# Substitutions in a minibinder against a YybH family protein

The target was a YybH family protein from an uncultured Shewanella species.

Target sequence: MIKKIVGLCLFFFSFLTYAVPTDEILSVLEKQETAWNKGDITAYMEGYWHNEQLRFVSEGEFQFGWQNMLNAYQANDVDKSALGQLSFVVDEIKMLNNDAAVVTGNWSIIRTKDNPKGVFTLLMERKNDVWVITQDHSSSGKS

Starting binder sequence: EESLAEMLEKVIEAAAAGDINRAILQNMKVIRRLREEGNREGIQIAQEIYRALKQMRQGGDPEADLEEIRRLAEEILRQ

Here is the predicted structure of the unmutated complex.
Amino acid sequence: MIKKIVGLCLFFFSFLTYAVPTDEILSVLEKQETAWNKGDITAYMEGYWHNEQLRFVSEGEFQFGWQNMLNAYQANDVDKSALGQLSFVVDEIKMLNNDAAVVTGNWSIIRTKDNPKGVFTLLMERKNDVWVITQDHSSSGKS
Amino acid sequence: EESLAEMLEKVIEAAAAGDINRAILQNMKVIRRLREEGNREGIQIAQEIYRALKQMRQGGDPEADLEEIRRLAEEILRQ
Repeated sequence: MIKKIVGLCLFFFSFLTYAVPTDEILSVLEKQETAWNKGDITAYMEGYWHNEQLRFVSEGEFQFGWQNMLNAYQANDVDKSALGQLSFVVDEIKMLNNDAAVVTGNWSIIRTKDNPKGVFTLLMERKNDVWVITQDHSSSGKS
Repeated sequence: EESLAEMLEKVIEAAAAGDINRAILQNMKVIRRLREEGNREGIQIAQEIYRALKQMRQGGDPEADLEEIRRLAEEILRQ
């Protein structure tokens, strides 16, 4: 009785086409952790919307633009080995609709000189079937 | 309605079944309940459960990670 591997293949293929938005959102953040922890800032930036309207916060000011964000990371971190080990904890994913979510949580870094930490609120949007961060409001807390 | 213990059991059951993303989403419900109760120490412990769940997905030692999650869940219930 030859059974069918065919049925198994179809079953596997079906699972590959049914990613839920919350899984994709979590995957973006985990890929960012992995990239940062390898010192790969360009890969880390792939979690962000590659657009001049990307919004983020630095030192109490709104900043804009994917390239400006990348430039800020490269200017402030000449030695990539000093980036440390980044960890996110996601406290909530609130789906606003099928293409938008608010994500809240905390970040922490372990590095030689200190262990900075803070919280984030992210607006994430699906653009061309890819989830990206379009607004990043993050803060630093006490160490 | 649902008790914190029942919610934590759902986290553990999903993790034990290998459904790590479901366990993460259930743990977010635990964090929300703990926040509503003002239980800041419990929230910190539930955030450690999140870290253990990520470790399980990344190819850690699933049996050790699951035992860690059970221990953390018991610690939450003692808060």

All complexes described here were modeled, and the binding outcomes are predictions drawn from them, not measurements.

## Trial 1: R22A

With R22A in helix 2, the binder was predicted to bind about as well as the starting design. Neither arginine nor alanine kept a steady contact with the target, which suggests this side chain mattered little. Nearby, binder I24 came to rest against target L26. The substitution was not kept.

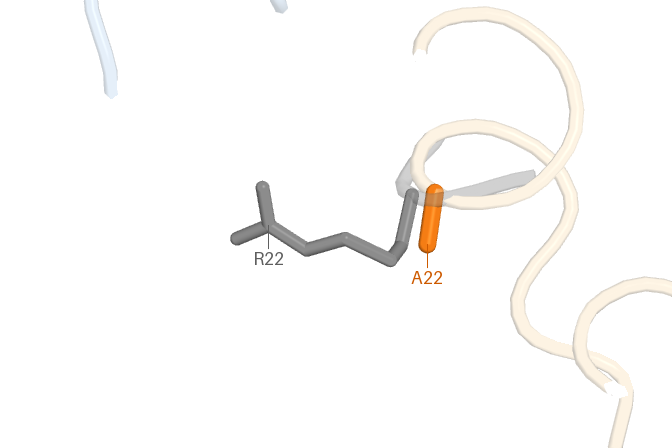
R22A, with the old side chain gray and the new one orange; target residues, blue in the close-ups, are too distant to appear here. The close-ups each come from a single predicted structure, whose polar contacts are dashed; some don't hold up in repeat predictions, and the text doesn't count them.

## Trial 2: R32H, Q47F and R51D

Combining R32H in helix 2 with Q47F and R51D in helix 3 made binding much less likely, by the model. R32 had made no steady contact, but Q47 and R51 had both leaned on target V89, and Q47 had hydrogen bonded to target D91. The variant could not be placed reliably. Phenylalanine cannot make that hydrogen bond, and aspartate adds negative charge near an acidic surface, but no single substitution could be blamed. The starting design stayed.

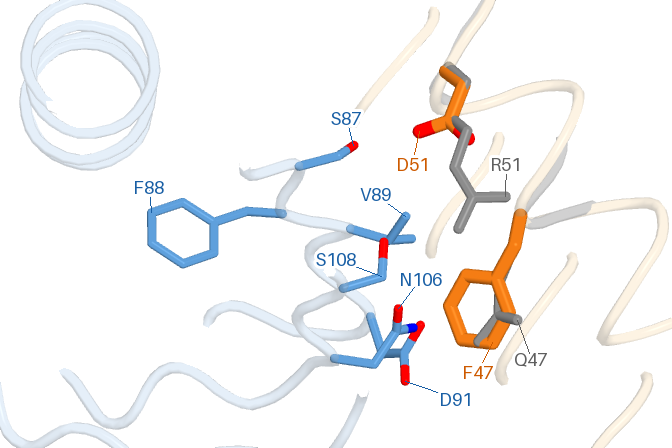
Q47F and R51D laid onto the earlier design's pose, with target S87, V89, D91 and N106.

## Trial 3: Q47K

Q47K alone left predicted binding essentially unchanged. Lysine still lay against target V89, while its hydrogen bond went to target N106 instead of D91. Binder R35 formed a salt bridge with D91, binder I31 lost its contact there, and binder I24 met target L26. These exchanges apparently balanced out, and Q47 was retained.

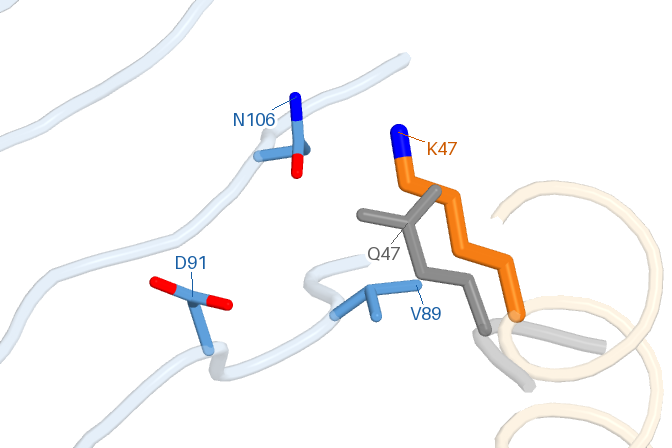
Q47K beside target V89, D91 and N106.

## Trial 4: N27I

The helix 2 substitution N27I was predicted to bind better than the starting design. Neither side chain had a steady target contact, so the effect was probably indirect: a hydrophobic residue may have steadied the helical bundle.

Elsewhere, binder R35 paired with target D91, binder Y50 hydrogen bonded to the backbone of target V90, and binder R57 settled against target E30. D91 lost its contact with binder I31 and its hydrogen bond with Q47. This variant became the best design so far.

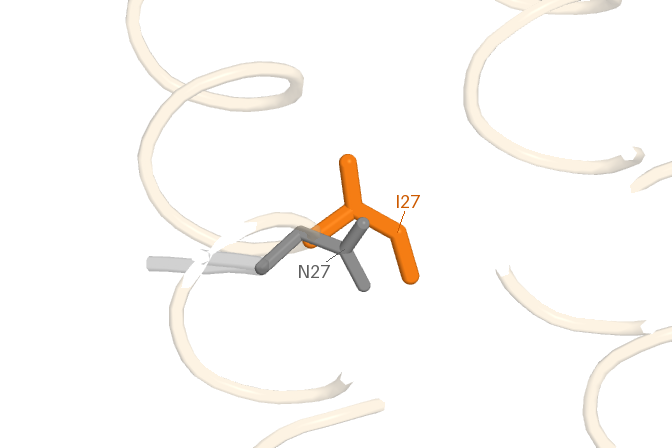
N27I, with no target residue close enough to be drawn.

## Trial 5: I24E

By the model, I24E in helix 2 left the binder far less likely to bind than the N27I design. Isoleucine had rested against target L26, which glutamate only grazed. Binder M28 traded its contact with target E92 for one with L26, and binder Y50 lost its backbone hydrogen bond. A carboxylate is a poor partner for leucine and may also have been repelled by target E30. I24 stayed.

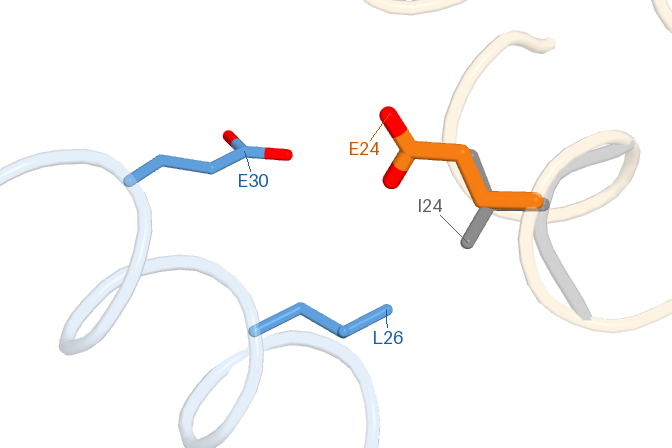
I24E near target L26 and E30.

## Trial 6: K54A

K54A in helix 3 was predicted to bind much worse. The lysine had lain along target E30, formed a salt bridge with E33, and hydrogen bonded to S87 and the backbone of F88, linking a target helix and strand. Alanine, short and uncharged, merely brushed E33, and losing that network probably explains the drop. Binder N21 also lost its hydrogen bond to target D23, although binder L25 gained contact with target L26. K54 was retained.

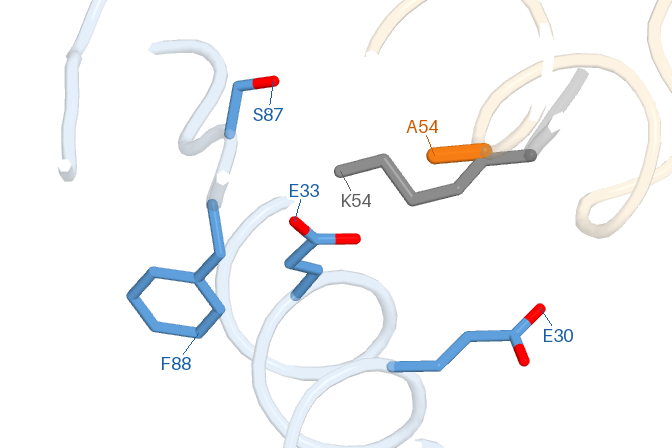
K54A with target E30, E33, S87 and F88.

## Trial 7: M28F

Predicted binding became far worse with M28F in helix 2, and the substitution was dropped. Methionine had stretched across target V90, D91, E92 and I93, whereas phenylalanine yielded no dependable complex. Both are hydrophobic, so shape is the likelier explanation: a flexible chain can follow a strand's surface where a rigid ring may not fit.

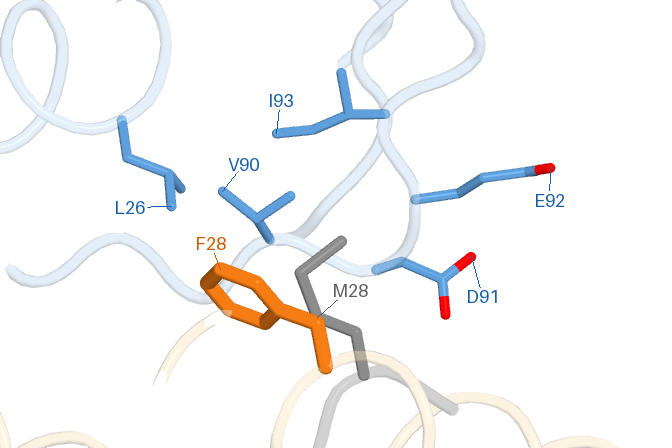
M28F beside target L26 and the V90 to I93 stretch.

## Trial 8: Q47R

Q47R made the binder much less likely to bind, by the model. Arginine touched target V89 just as glutamine had, and the only contact lost was the one in which binder R57 lay against target E30. The contacts do not explain so large a drop. Positive charge alone is an unconvincing cause, since lysine had been tolerated here, though before N27I. Q47 remained.

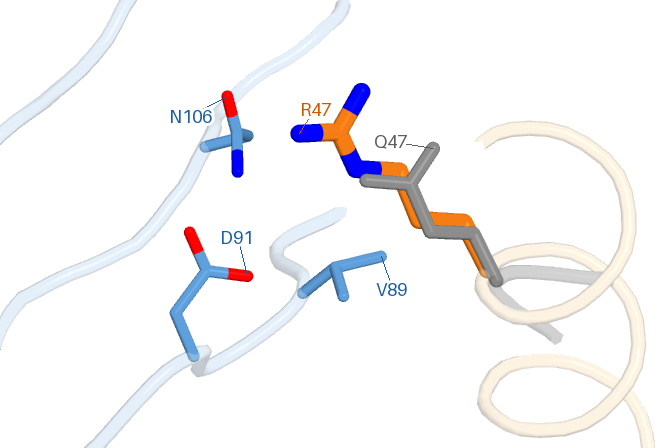
Q47R with target V89, D91 and N106.

## Trial 9: K54L

With K54L, the binder was predicted to bind far worse than the best design so far. No reliable pose emerged. Leucine offers more hydrocarbon than alanine, but it cannot replace lysine's salt bridge to target E33 or its hydrogen bonds to S87 and F88. The charged tip therefore seemed to be what mattered, and lysine stayed.

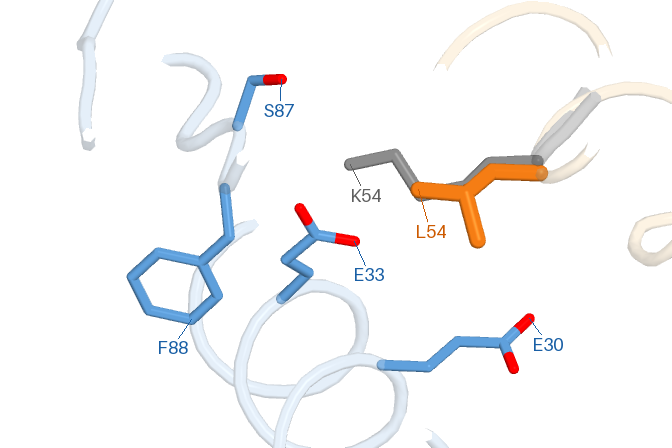
K54L facing target E30, E33, S87 and F88.

## Trial 10: R51E

The charge reversal R51E in helix 3 was predicted to bind much worse and was discarded. Arginine had rested on target V89; glutamate gave that up and hydrogen bonded to target S87. The new bond evidently did not compensate, perhaps because a negative charge is unwelcome against a target face already rich in acidic residues.

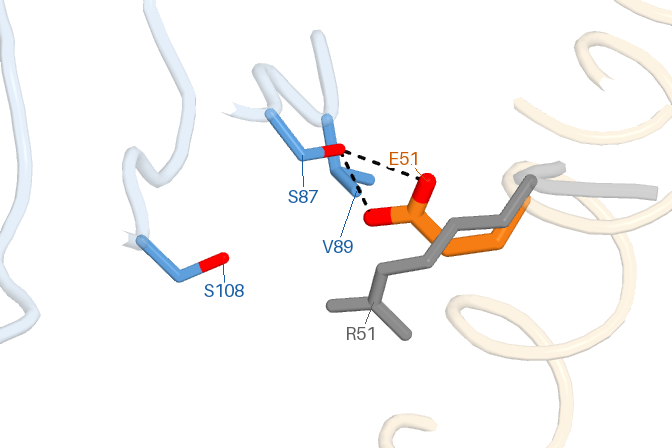
R51E near target S87, V89 and S108.

## Trial 11: M28K, Y50I and R51Q

Together, M28K, Y50I and R51Q made binding far less likely, by the model, and none was kept. The variant had no trustworthy placement. Binder M28, Y50 and R51 had jointly covered the target strand from V89 to I93. Lysine put a charge by target V90, and isoleucine lacked the tyrosine hydroxyl that could reach that residue's backbone. Either could have hurt, as could the glutamine, but their effects were not separated.

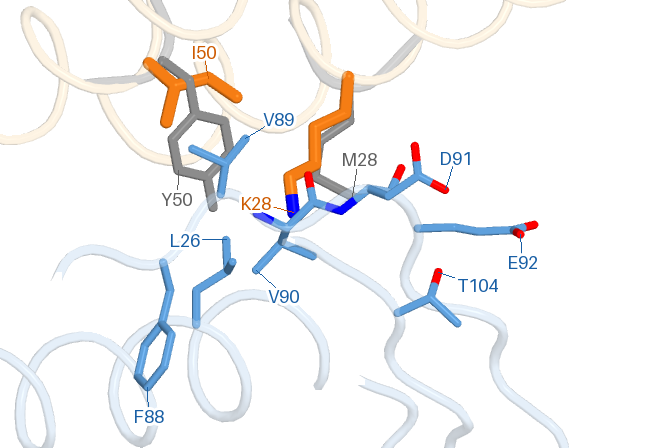
M28K and Y50I laid onto the earlier design's pose, with target residues including L26, V89, V90 and D91.

## Trial 12: R35F, Q47V and K54E

A variant carrying R35F in helix 2, Q47V and K54E was predicted to bind far worse. Its position on the target was uncertain. Binder R35 and K54 had formed salt bridges with target D91 and E33, respectively, and Q47 had touched target V89. Phenylalanine cannot form a salt bridge, and glutamate at 54 would face like charges on target E30 and E33. That fits the earlier K54 results without isolating the cause. The N27I design stayed.

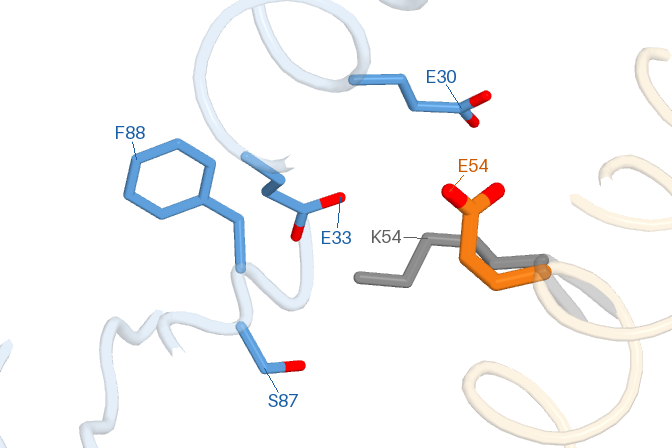
K54E laid onto the earlier design's pose, with target E30, E33, S87 and F88.

## Trial 13: L25M, Y50Q and K54L

The model rated binding much less likely with L25M in helix 2, Y50Q and K54L, so all were dropped. No convincing complex formed. Binder L25 had only skimmed target T22 and L26, while Y50 had covered target V89 and V90. Because K54L had caused a large drop by itself, this trial revealed little about the other substitutions.

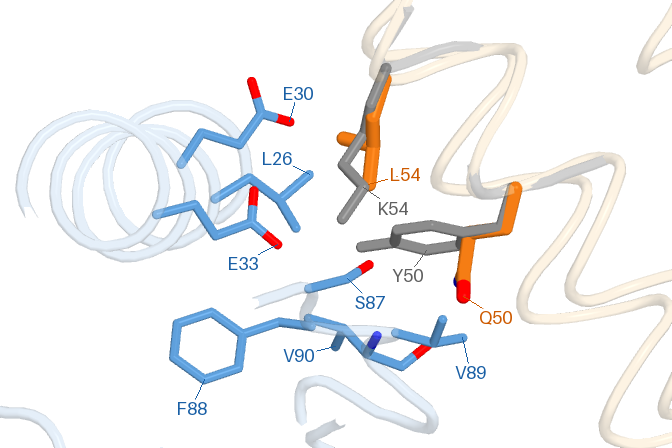
K54L and Y50Q laid onto the earlier design's pose, with target residues including E30, E33, V89 and V90.

## Trial 14: L25I, R32G and K54M

L25I, R32G and K54M together were predicted to bind much worse. Isoleucine sat against target T22, and glycine lost arginine's faint contact with target E92. Methionine kept lysine's contact with target E30 but none of its polar bonds. At E30, binder Q58 gained a hydrogen bond while R57 stopped lying against it.

Losing the lysine's charge was a plausible cause, though glycine may also have loosened helix 2. The best design so far was unchanged.

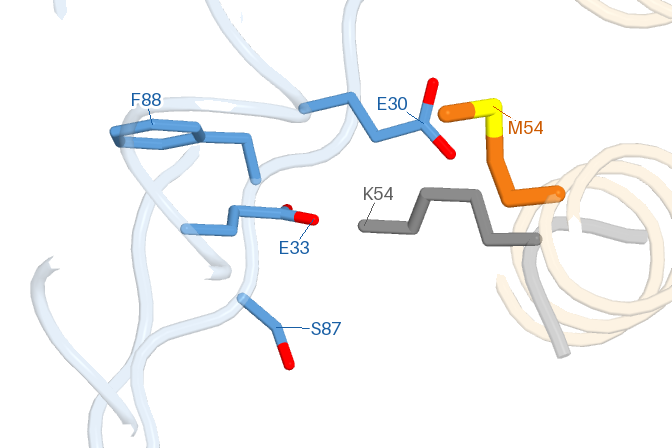
K54M with target E30, E33, S87 and F88.

## Trial 15: M28N

With M28N, the design was far less likely to bind, by the model. Methionine's contacts along target V90 to I93 gave way to an unresolved pose. Asparagine is shorter and polar, so it probably covered that surface poorly. Taken with M28F, this suggested a need for both hydrophobicity and flexibility, and M28 stayed.

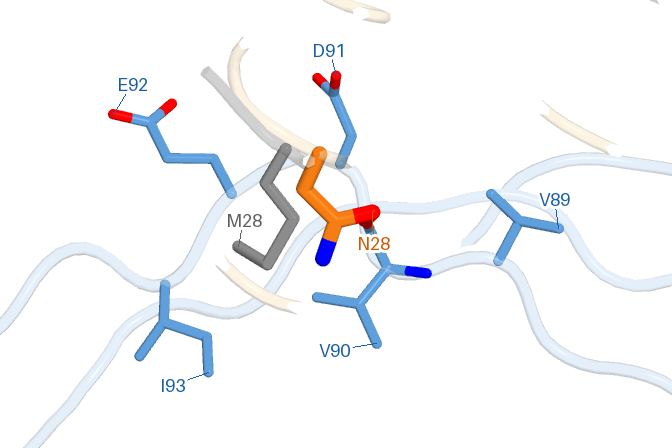
M28N next to target V89 through I93.

## Trial 16: L25Y

L25Y was predicted to bind better than the N27I design. Where leucine had made only glancing contact with target T22 and L26, tyrosine lay against both and hydrogen bonded to T22 and D23, including their backbone. A longer ring ending in a hydroxyl seemed to suit this mixed polar and nonpolar patch of helix. Binder M28 lost contact with target I93, but L25Y was carried forward with N27I.

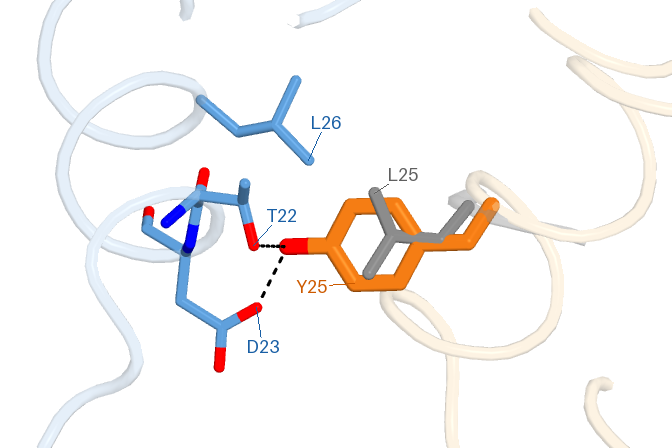
L25Y with target T22, D23 and L26.

## Trial 17: I31M, R51V and Q58T

Adding I31M in helix 2 and R51V and Q58T in helix 3 made the L25Y design more likely to bind, by the model. Isoleucine had only grazed target V89 and D91, while methionine settled onto V89. Valine at 51 touched target S87 and V89 lightly, where arginine had leaned on V89. Neither residue at 58 made a steady contact.

Methionine may have taken over covering V89, but no substitution could be credited individually. All were kept, and arginine at 51 was evidently dispensable in this combination.

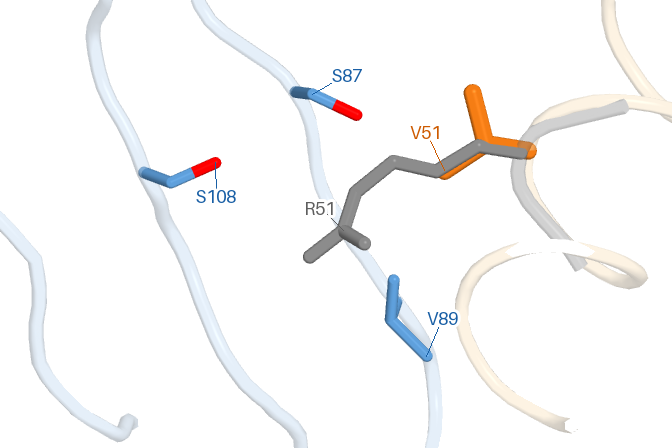
R51V near target S87, V89 and S108.

## What this target wants from a binder

The best design overall carried L25Y, N27I, I31M, R51V and Q58T. It was predicted to bind far better than the starting design, with a confidently modeled interface.

Final binder sequence: EESLAEMLEKVIEAAAAGDINRAIYQIMKVMRRLREEGNREGIQIAQEIYVALKQMRTGGDPEADLEEIRRLAEEILRQ

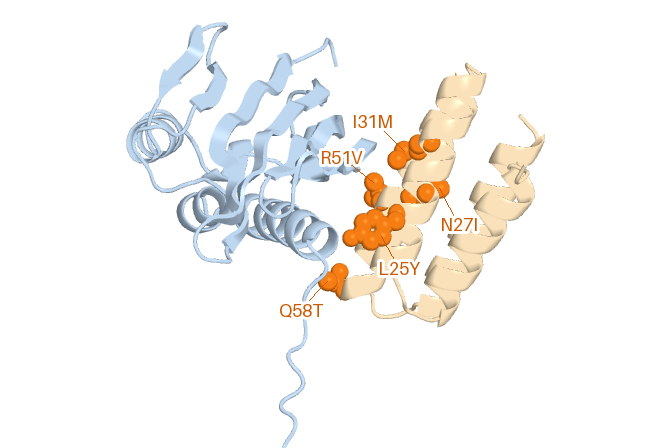
The whole final complex, with the target pale blue, the binder pale orange and side chains that differ from the start as orange spheres.

The predictions favored nonpolar cover for the target strand at V89 and V90, supplied by binder M28, M31, Q47 and Y50, with Y50 also bonding to the backbone. Along the target helix, they favored a hydrophobic residue at binder position 24 near L26 and a tyrosine at 25 reaching T22 and D23, with binder N21 also bonding to D23. Isoleucine at 27 helped without steadily touching the target.

Positive side chains met the target's acidic residues: binder K54 with E33, R57 with E30, and R35 with D91. Lysine at 54 had the strongest support, since it also bonded to target S87 and F88 and every variant lacking it was predicted to bind far worse.

The predictions argued against replacing K54, against a rigid ring or short polar residue at 28, against glutamate at 24 or 51, and, for reasons the contacts left unclear, against arginine at 47.